Student: The target is a HIT domain-containing protein from Alphaproteobacteria, possibly just one domain of it. The binder is an antibody Fv.

Target sequence: MDRRLLDVSYPVVELETAVVRLWRDFTHPGRALLIPLAEVREIHDLEAEDYFLLMAELRRLSRVLARLYQADKMNLACFGNQVPWLHWHVIPRRRDDAQWPLSVWEELPDPSPVDDEVLAEHAERLHWALLDDDGEMS

Starting design: VH: EVQLVESGGGLIQPGGSLRLSCVVSGFNFSRSNMSWIRQAPGKGLEWVSVINRLGDTKYADSVKGRFTISRDSSQNTLYLQMNSLRAEDTAVYYCARLRGRHGAWGQGTLVTVSS VL: DIQMTQSPSPLSASVGDRVTITCQASQDIGKALNWYQQKPGKAPKLLIHDADKLKAGVPSRFSGSGSGTDFTFTISSLQPEDIATYYCQQDLMPPFTFGGGTKVEIK

Computed backbone of the complex, before any changes:
């Protein structure tokens, strides 16, 4: 896993196809990284089965974060211009956040880092929620 | 139909051991967080333990080191091994799924620890 | 650990009364709160999940509201079959703690 992703994030859990990490800066609490275990550059480089499983995990991560952080919208972004290995930002957005309605990459506010104790508590909440079956078809 | 059926309760002396079982059906047991909850006679509900699909566990402070939660996904069965039982462990024990709209409980099994 | 404080306990009311039960969490749990009904000798039954969502098949006289730390459960018109103990429970993270319960009786 690229060190640049590790440096900005805190570990949460390893899922079947990806690792979930929590963004250290809490300008947007609950901002997370979804990082495929398959080290590929582009989404189209994934084998079809890995692609479908990964998308299911992305969808679950978005749903869990939206509930845990009471999001008004979820922003999902996949770039790779600095860190070229495939990864998603999954970002809970609220109408009262400092950047609404802009993307989090526009008009960057001053950093809002939190200590490891806070990161550990939020990571534990996400860990337990992501590993529980949500029974989408009920 | 979701069903959870506990068994293994009974009368035991202090210091004894007992193993509870809960057989489940009607949902994806192997991928679900599963909990034990207890209720002493005339008292409220007390969460006891949880296990997730990776085998991670958590316990209430009152039972740590004495109780062990485990699961056998091939038999759709949740277990609670209770060691060093005390009078205050006397309760009806429920297995349950506590996730939001999926909240579901068994009928309970009575454990009586008589001094 | 997240403590759940429930009030009143107990509560007496007449058939047809509006019954209100409150629950306070020791920290922000968003809407990760469930309400259960338990009748004597029976397992708890889920009535409301995610603070304000009624479980399918539950009568519409039951409702919930709140977010964060303060939550309210309401029976709009108490019926004889509603005599039970009601519990709030947080499902944000383990330990999945319960409120102390509110026993609702007919006066």
């Amino acid at each position: 896993m690229d060190r640049r992703l590790l440096d900005v994030s805190y570990p949460v859990v390893e899922l079947e196809t990806a690792v979930v990490r929590l963004w250290r800066d809490f300008t947007h609490p609950g901002r997370a990284l979804l990082i495929p275990l398959a080290e590929v550059r582009e989404i189209h480089d994934l084998e079809a089965e890995d692609y479908f499983l990964l998308m299911a995990e992305l969808r679950r991560l978005s749903r869990v974060l939206a509930r845990l952080y009471q999001a008004d919208k979820m922003n999902l972004a996949c770039f790779g211009n600095q860190v070229p290995w495939l990864h998603w930002h999954v970002i809970p957005r609220r109408r009262d956040d400092a950047q609404w309605p802009l993307s989090v990459w526009e008009e960057l506010p001053d950093p809002s880092p939190v200590d490891d104790e806070v990161l550990a508590e939020h990571a534990e909440r996400l860990h337990w929620a992501l590993l529980d079956d949500d029974g989408e078809m009920s | 139909e979701v069903q959870l059926v506990e068994s293994g309760g009974g009368l035991i002396q202090p210091g004894g051991s007992l193993r509870l079982s809960c057989v489940v059906s009607g949902f994806n047991f192997s991928r679900s967080n599963m909990s034990w909850i207890r209720q002493a006679p005339g008292k409220g509900l007390e969460w006891v333990s949880v296990i997730n699909r990776l085998g991670d566990t958590k316990y209430a402070d009152s039972v740590k080191g004495r109780f062990t939660i485990s699961r056998d996904s091939s038999q759709n069965t949740l277990y609670l091994q209770m060691n060093s039982l005390r009078a205050e462990d006397t309760a009806v024990y429920y297995c349950a799924r506590l996730r939001g709209r999926h909240g579901a409980w068994g009928q309970g099994t009575l454990v009586t620890v008589s001094s | 650990d997240i403590q759940m404080t429930q009030s009143p306990s107990p509560l007496s009311a007449s058939v047809g009364d509006r019954v209100t039960i409150t629950c306070q969490a020791s920290q922000d749990i968003g809407k990760a709160l469930n309400w259960y009904q338990q009748k004597p000798g029976k397992a708890p039954k889920l009535l409301i999940h995610d603070a304000d969502k009624l479980k399918a098949g539950v009568p519409s006289r039951f409702s919930g509201s709140g977010s964060g730390t303060d939550f309210t459960f309401t029976i709009s018109s108490l019926q004889p079959e509603d005599i039970a103990t009601y519990y709030c429970q947080q499902d944000l993270m383990p330990p999945f703690t319960f409120g102390g319960g509110t026993k609702v009786e007919i006066k």

Where does it sit?

Tutor: Along the target helix carrying E124, H127, W128 and L131, and the acidic loop D132 to D134 that follows, with R67 and Q70 also in reach. Every structure and binding effect here is a computed estimate, not a measurement. Numbering is sequential along each chain, and residues without a heavy-chain or light-chain label are the target's.

Student: Heavy-chain N52 rests against W128, I51 grazes it, and D56 touches it while hydrogen-bonding to H127. True or false: I51->V, N52->Q and D56->S together would boost predicted affinity.

Tutor: False; predicted affinity drops sharply, and no reliable pose emerges. Disturbing CDR-H2 around W128 may be the cause, but the mutations can't be separated.

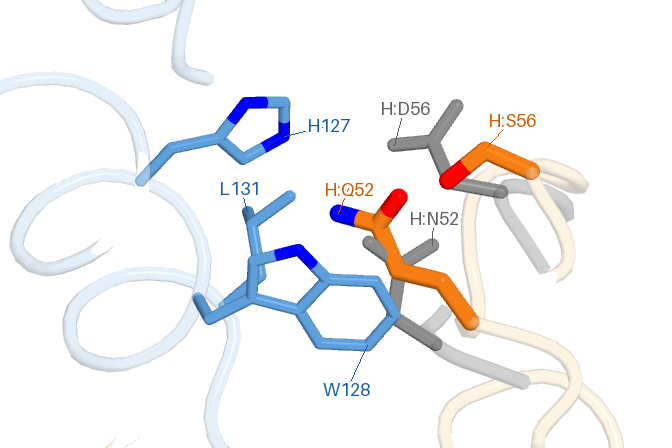
Heavy-chain N52->Q and D56->S near H127, W128 and L131, with old side chains gray, new ones orange and target residues blue. These views use one predicted model apiece and draw its polar contacts as dashes; only those that persist from model to model count as bonds in the text.

Student: Tell me whether heavy-chain D56->E alone, at that contact with H127 and W128, leaves modelled binding better or worse.

Tutor: Better. The glutamate keeps both interactions and also lies against H127, probably because its extra methylene adds reach. This becomes the parent sequence.

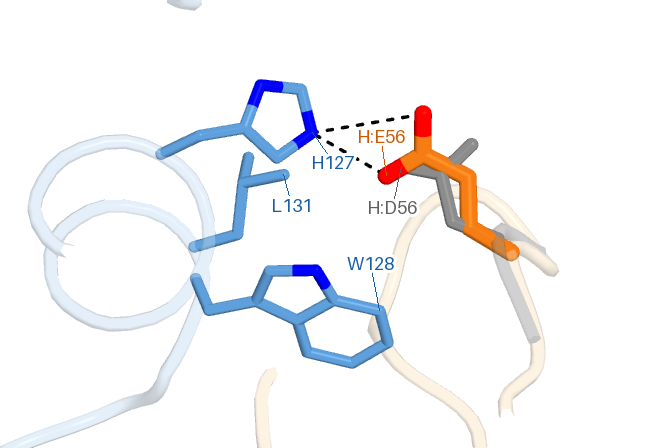
Heavy-chain D56->E beside H127, W128 and L131.

Student: Heavy-chain S32 skims D132 and D133, heavy-chain I51 skims W128, and light-chain D50 forms a salt bridge with R67. Is a variant with S32->I, I51->F and D50->L predicted to bind worse than the parent sequence?

Tutor: Yes, far worse, with no dependable placement on the target. Leucine cannot pair with R67's charge, and the bulkier heavy-chain residues might distort their loops.

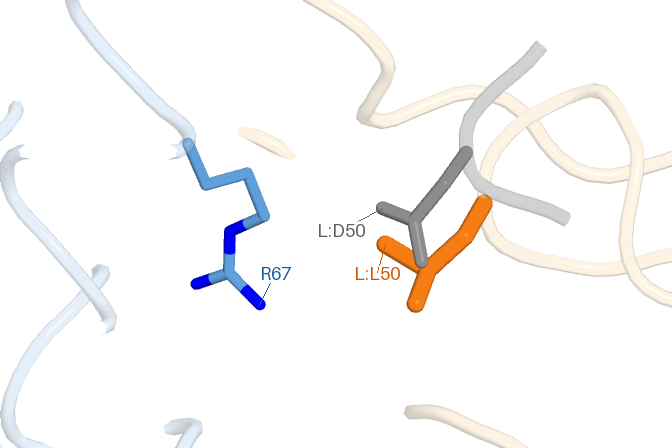
Light-chain D50->L beside R67.

Student: Heavy-chain L54 leans on L131, and T57 hardly reaches W128. Light-chain G30 brushes Q70, and D50 pairs with R67. What's the verdict on L54->E, T57->L, G30->N and D50->T?

Tutor: Unfavourable, with much weaker predicted binding. Light-chain N30 gains hydrogen bonds to Q70 and the L68 backbone, and heavy-chain E54 still meets L131, but the other two positions lose steady contact. The missing R67 salt bridge is one plausible cost.

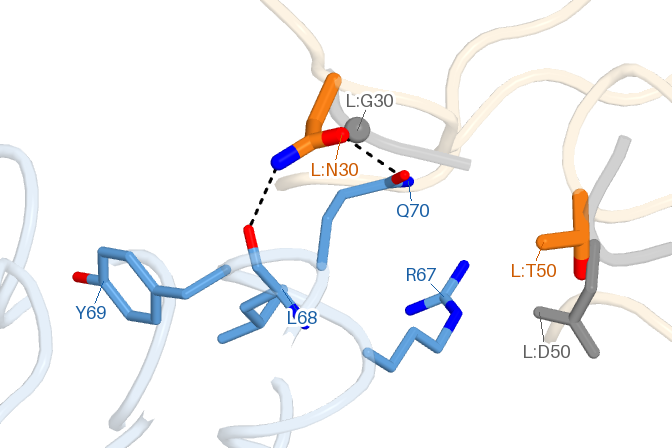
Light-chain G30->N and D50->T near R67, L68 and Q70.

Student: Does heavy-chain L54->K, replacing that leucine against L131, make the binder stick better in the model?

Tutor: No, predicted binding stays roughly where it was. Lysine keeps the L131 contact and hydrogen-bonds to the E14 backbone. However, heavy-chain R31 and R53 now sit near the like-charged R60, perhaps offsetting that. The parent sequence stays.

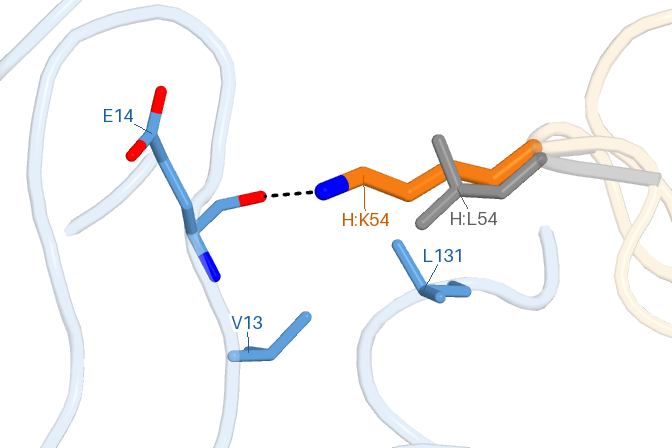
Heavy-chain L54->K near V13, E14 and L131.

Student: Heavy-chain N33 hydrogen-bonds to D132 and the W128 backbone. Heavy-chain R97 forms a salt bridge with D133, and R99 with D132 and D134. Are N33->Y, R97->H and R99->N predicted to strengthen or weaken binding?

Tutor: To weaken it greatly. The tyrosine holds the W128 backbone but loses the D132 hydrogen bonds, the histidine disengages, and the new asparagine holds only D132. Stripping positive charge from CDR-H3 probably suits this acidic loop poorly.

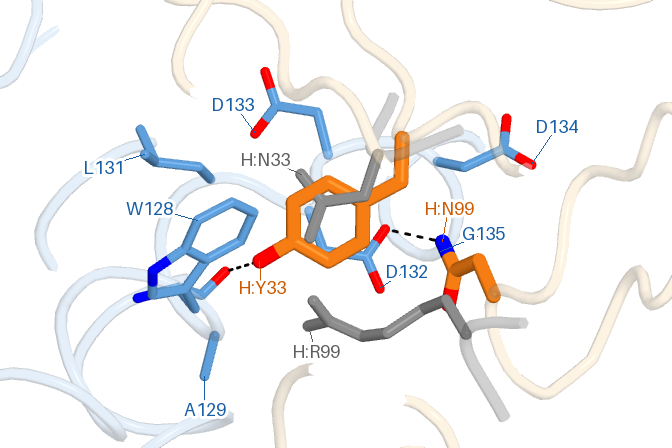
Heavy-chain N33->Y and R99->N near W128, D132 and D134.

Student: Light-chain G30 only brushes Q70. True or false: G30->S would raise computed affinity.

Tutor: False; computed affinity stays level. Serine comes near R67, L68 and Q70, apparently too loosely to matter. The parent sequence is unchanged.

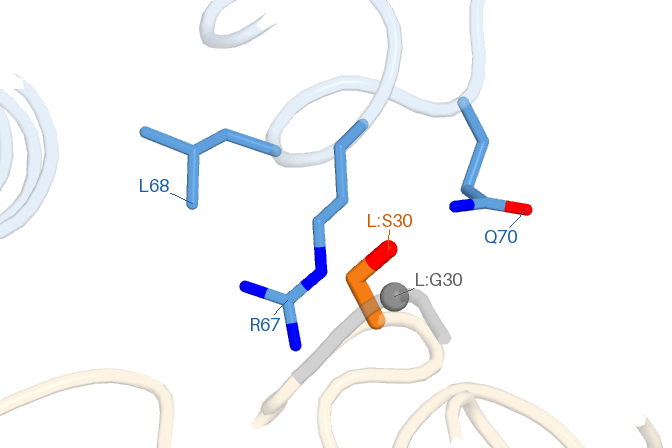
Light-chain G30->S near R67, L68 and Q70.

Student: Heavy-chain N33 holds W128 and D132, E56 holds H127, and R97 pairs with D133, while light-chain P94 rests on W128. Do N33->S, E56->Y, R97->W and P94->S leave predicted binding better or worse?

Tutor: Much worse, and the model finds no convincing arrangement. Contacts with both the helix and the acidic loop change at once, so no single mutation can be blamed.

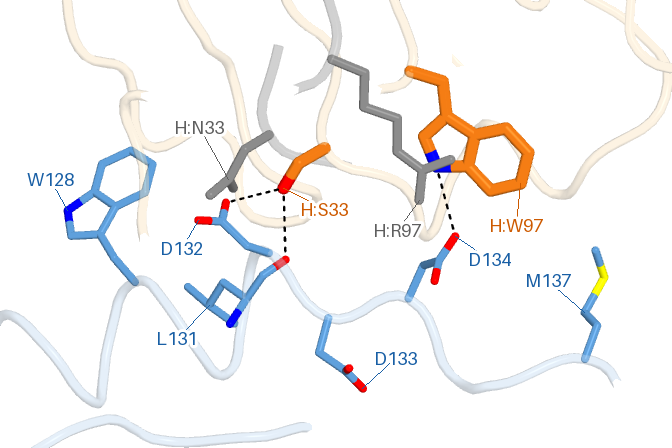
Heavy-chain N33->S and R97->W near W128, D132 and D133.

Student: Heavy-chain S32 skims D132 and D133, heavy-chain H102 hydrogen-bonds to the D134 backbone, and light-chain G30 brushes Q70. Is the S32->A, H102->R and G30->S variant expected to bind worse?

Tutor: No, it's predicted to bind better, and becomes the parent sequence. Heavy-chain R102 forms a salt bridge with D134, heavy-chain R31 gains one with D133, and heavy-chain R97 switches from D133 to D132. The alanine and serine make only faint contact. Added charge pairing is a plausible reason, though the arginine isn't tested alone.

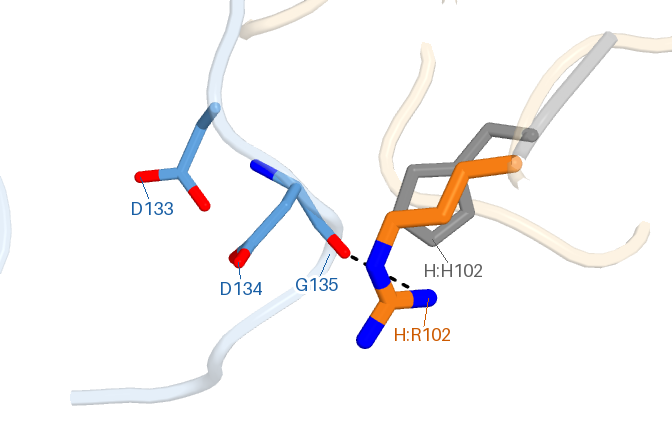
Heavy-chain H102->R near D133, D134 and G135.

Student: Heavy-chain E56 hydrogen-bonds to H127 and touches W128, heavy-chain R102 pairs with D134, and light-chain D50 pairs with R67. What's the verdict on E56->Q, R102->K and D50->R?

Tutor: Strongly unfavourable for predicted binding. Glutamine keeps H127 but leaves W128, and lysine touches D134 without a salt bridge. Light-chain R50 puts a positive charge against R67, and light-chain D91 loses its bridge there too. Repulsion likely contributes.

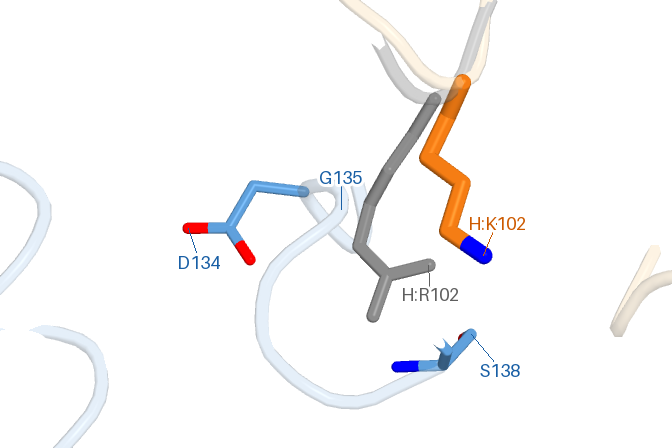
Heavy-chain R102->K near D134, G135 and S138.

Student: Heavy-chain N28 has no steady contact, R53 pairs with E16 and touches L131, and E56 holds H127. Light-chain D91 pairs with R67. Do N28->K, R53->V, E56->Y and D91->Y improve modelled binding?

Tutor: No, they make it far worse, leaving no trustworthy pose. Tyrosines replacing acids that had partners may be the problem, but the individual effects are unresolved.

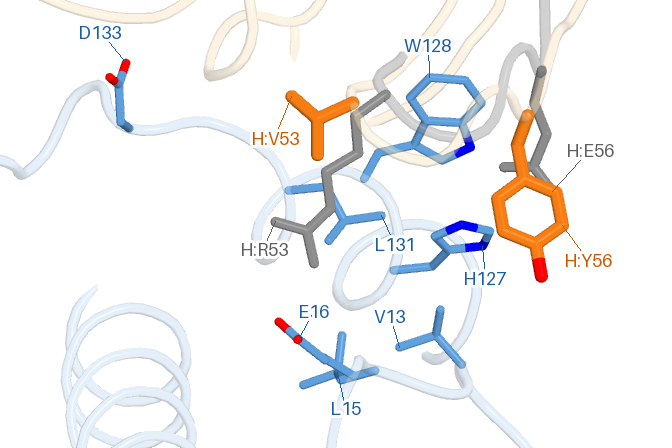
Heavy-chain R53->V and E56->Y near E16, H127, W128 and L131.

Student: Heavy-chain R31 forms salt bridges with E16 and D133, R53 with E16, and R102 with D134. Light-chain P94 lies against W128. Are R31->Q, R53->T, R102->K and P94->S predicted to strengthen or weaken binding?

Tutor: To weaken it severely. All those salt bridges vanish. Glutamine just grazes D133, threonine hydrogen-bonds to the L131 backbone, and lysine shifts to G135 and M137, while serine still meets W128. The combined loss of charge pairing is a likely explanation.

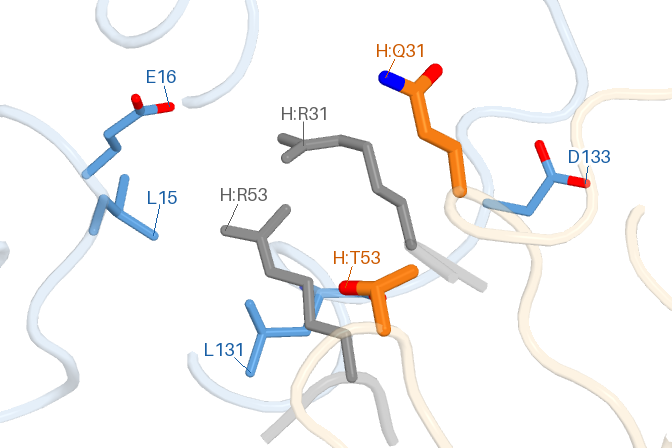
Heavy-chain R31->Q and R53->T near E16, L131 and D133.

Student: Heavy-chain L54 touches L131, while G55 has no steady partner. Light-chain L92 touches R125, and M93 lies along E121, E124 and R125. True or false: L54->K, G55->L, L92->I and M93->K would boost predicted affinity.

Tutor: True, predicted affinity goes up, making this the parent sequence. Light-chain K93 forms salt bridges with E121 and E124, and light-chain I92 adds contact with L68. Heavy-chain K54 reaches the E14 backbone, while L55 stays unengaged. Since heavy-chain L54->K was neutral alone, the light-chain contacts are the likelier source, though nothing isolates them.

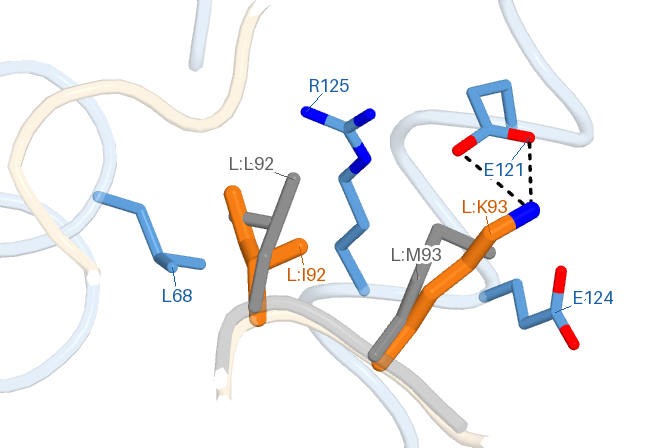
Light-chain M93->K and L92->I near L68, E121, E124 and R125.

Student: Heavy-chain R53 now pairs with E16 and D133 and touches L131. Tell me whether R53->H leaves computed binding better or worse.

Tutor: Neither; it looks about equal. Histidine keeps the L131 contact and loses the salt bridges, which suggests they add little here. The parent sequence keeps arginine.

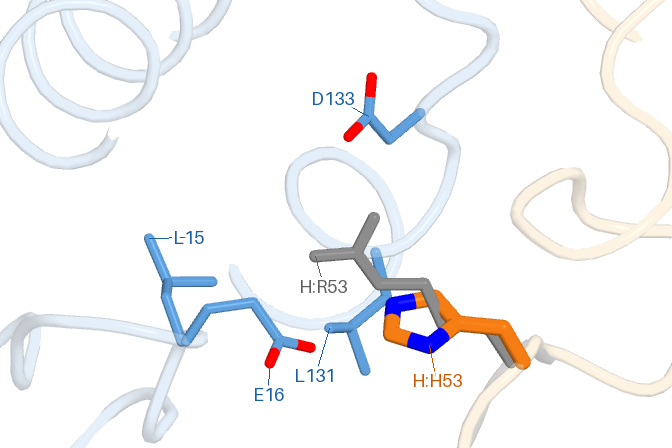
Heavy-chain R53->H near E16, L131 and D133.

Student: Heavy-chain N33 hydrogen-bonds to W128 and D132, heavy-chain R97 pairs with D132 and D134, and light-chain K31 touches Q70. Is the N33->Y, R97->S and K31->T variant worse in predicted binding?

Tutor: Yes, worse. Tyrosine touches D132 without those hydrogen bonds, serine disengages, and threonine scarcely reaches Q70. Heavy-chain R102 also loses a salt bridge with E136. A looser hold on the acidic loop probably contributes.

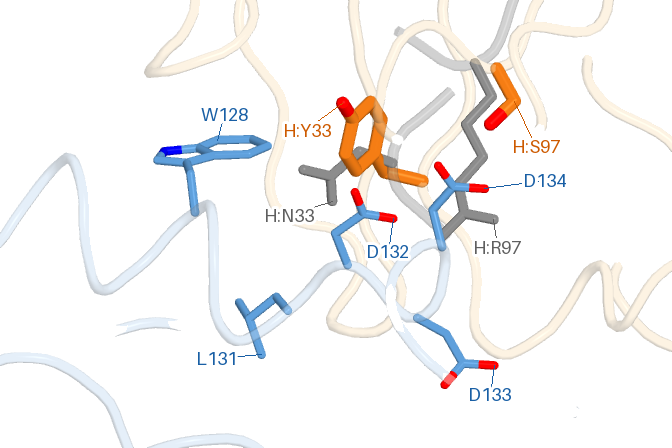
Heavy-chain N33->Y and R97->S near W128, D132 and D134.

Student: Light-chain K93 pairs with E121 and E124 and touches R125. What's the verdict on K93->R?

Tutor: Neutral; predicted binding is unchanged. Arginine keeps the E121 salt bridge, merely touches E124, and brings its charge near R125. Either basic residue seems acceptable, and lysine stays.

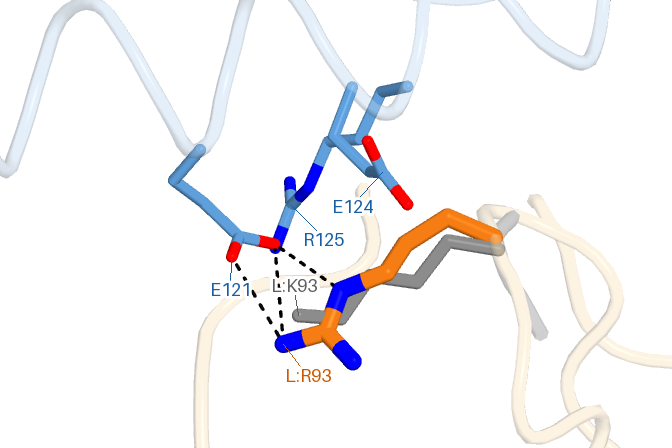
Light-chain K93->R near E121, E124 and R125.

Student: Which design is best overall?

Tutor: The one from round 13, predicted to bind far better than the start, with a confidently modelled interface. It carries heavy-chain S32->A, L54->K, G55->L, D56->E and H102->R, plus light-chain G30->S, L92->I and M93->K.

Final design: VH: EVQLVESGGGLIQPGGSLRLSCVVSGFNFSRANMSWIRQAPGKGLEWVSVINRKLETKYADSVKGRFTISRDSSQNTLYLQMNSLRAEDTAVYYCARLRGRRGAWGQGTLVTVSS VL: DIQMTQSPSPLSASVGDRVTITCQASQDISKALNWYQQKPGKAPKLLIHDADKLKAGVPSRFSGSGSGTDFTFTISSLQPEDIATYYCQQDIKPPFTFGGGTKVEIK

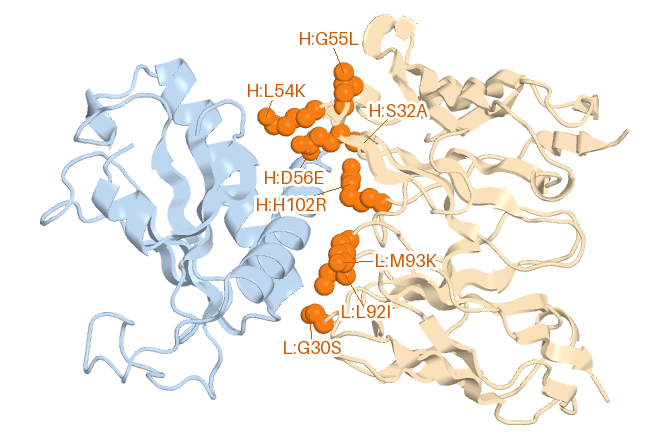
The whole final complex, with the target pale blue, the binder pale orange and side chains that differ from the start as orange spheres.

Student: So what does this target want from a binder?

Tutor: The predictions favor matching charges around a snugly held W128. Heavy-chain V50, N52, E56 and K58 and light-chain P94 surround that tryptophan, and heavy-chain N33 hydrogen-bonds to its backbone. Glutamate at heavy-chain 56, reaching H127, is the one gain shown in isolation.

For the acidic loop from D132 to E136, they favor arginines at heavy-chain 31, 97, 99 and 102. R67 suits the acids at light-chain 50 and 91, while E121 and E124 suit lysine or arginine at light-chain 93. There is latitude at heavy-chain 53 and 54 and light-chain 30.

They disfavor removing the acids facing R67, stripping arginines from CDR-H3, and putting tyrosine at heavy-chain 33 or 56. Those warnings come from combined mutations, so each position's share remains uncertain.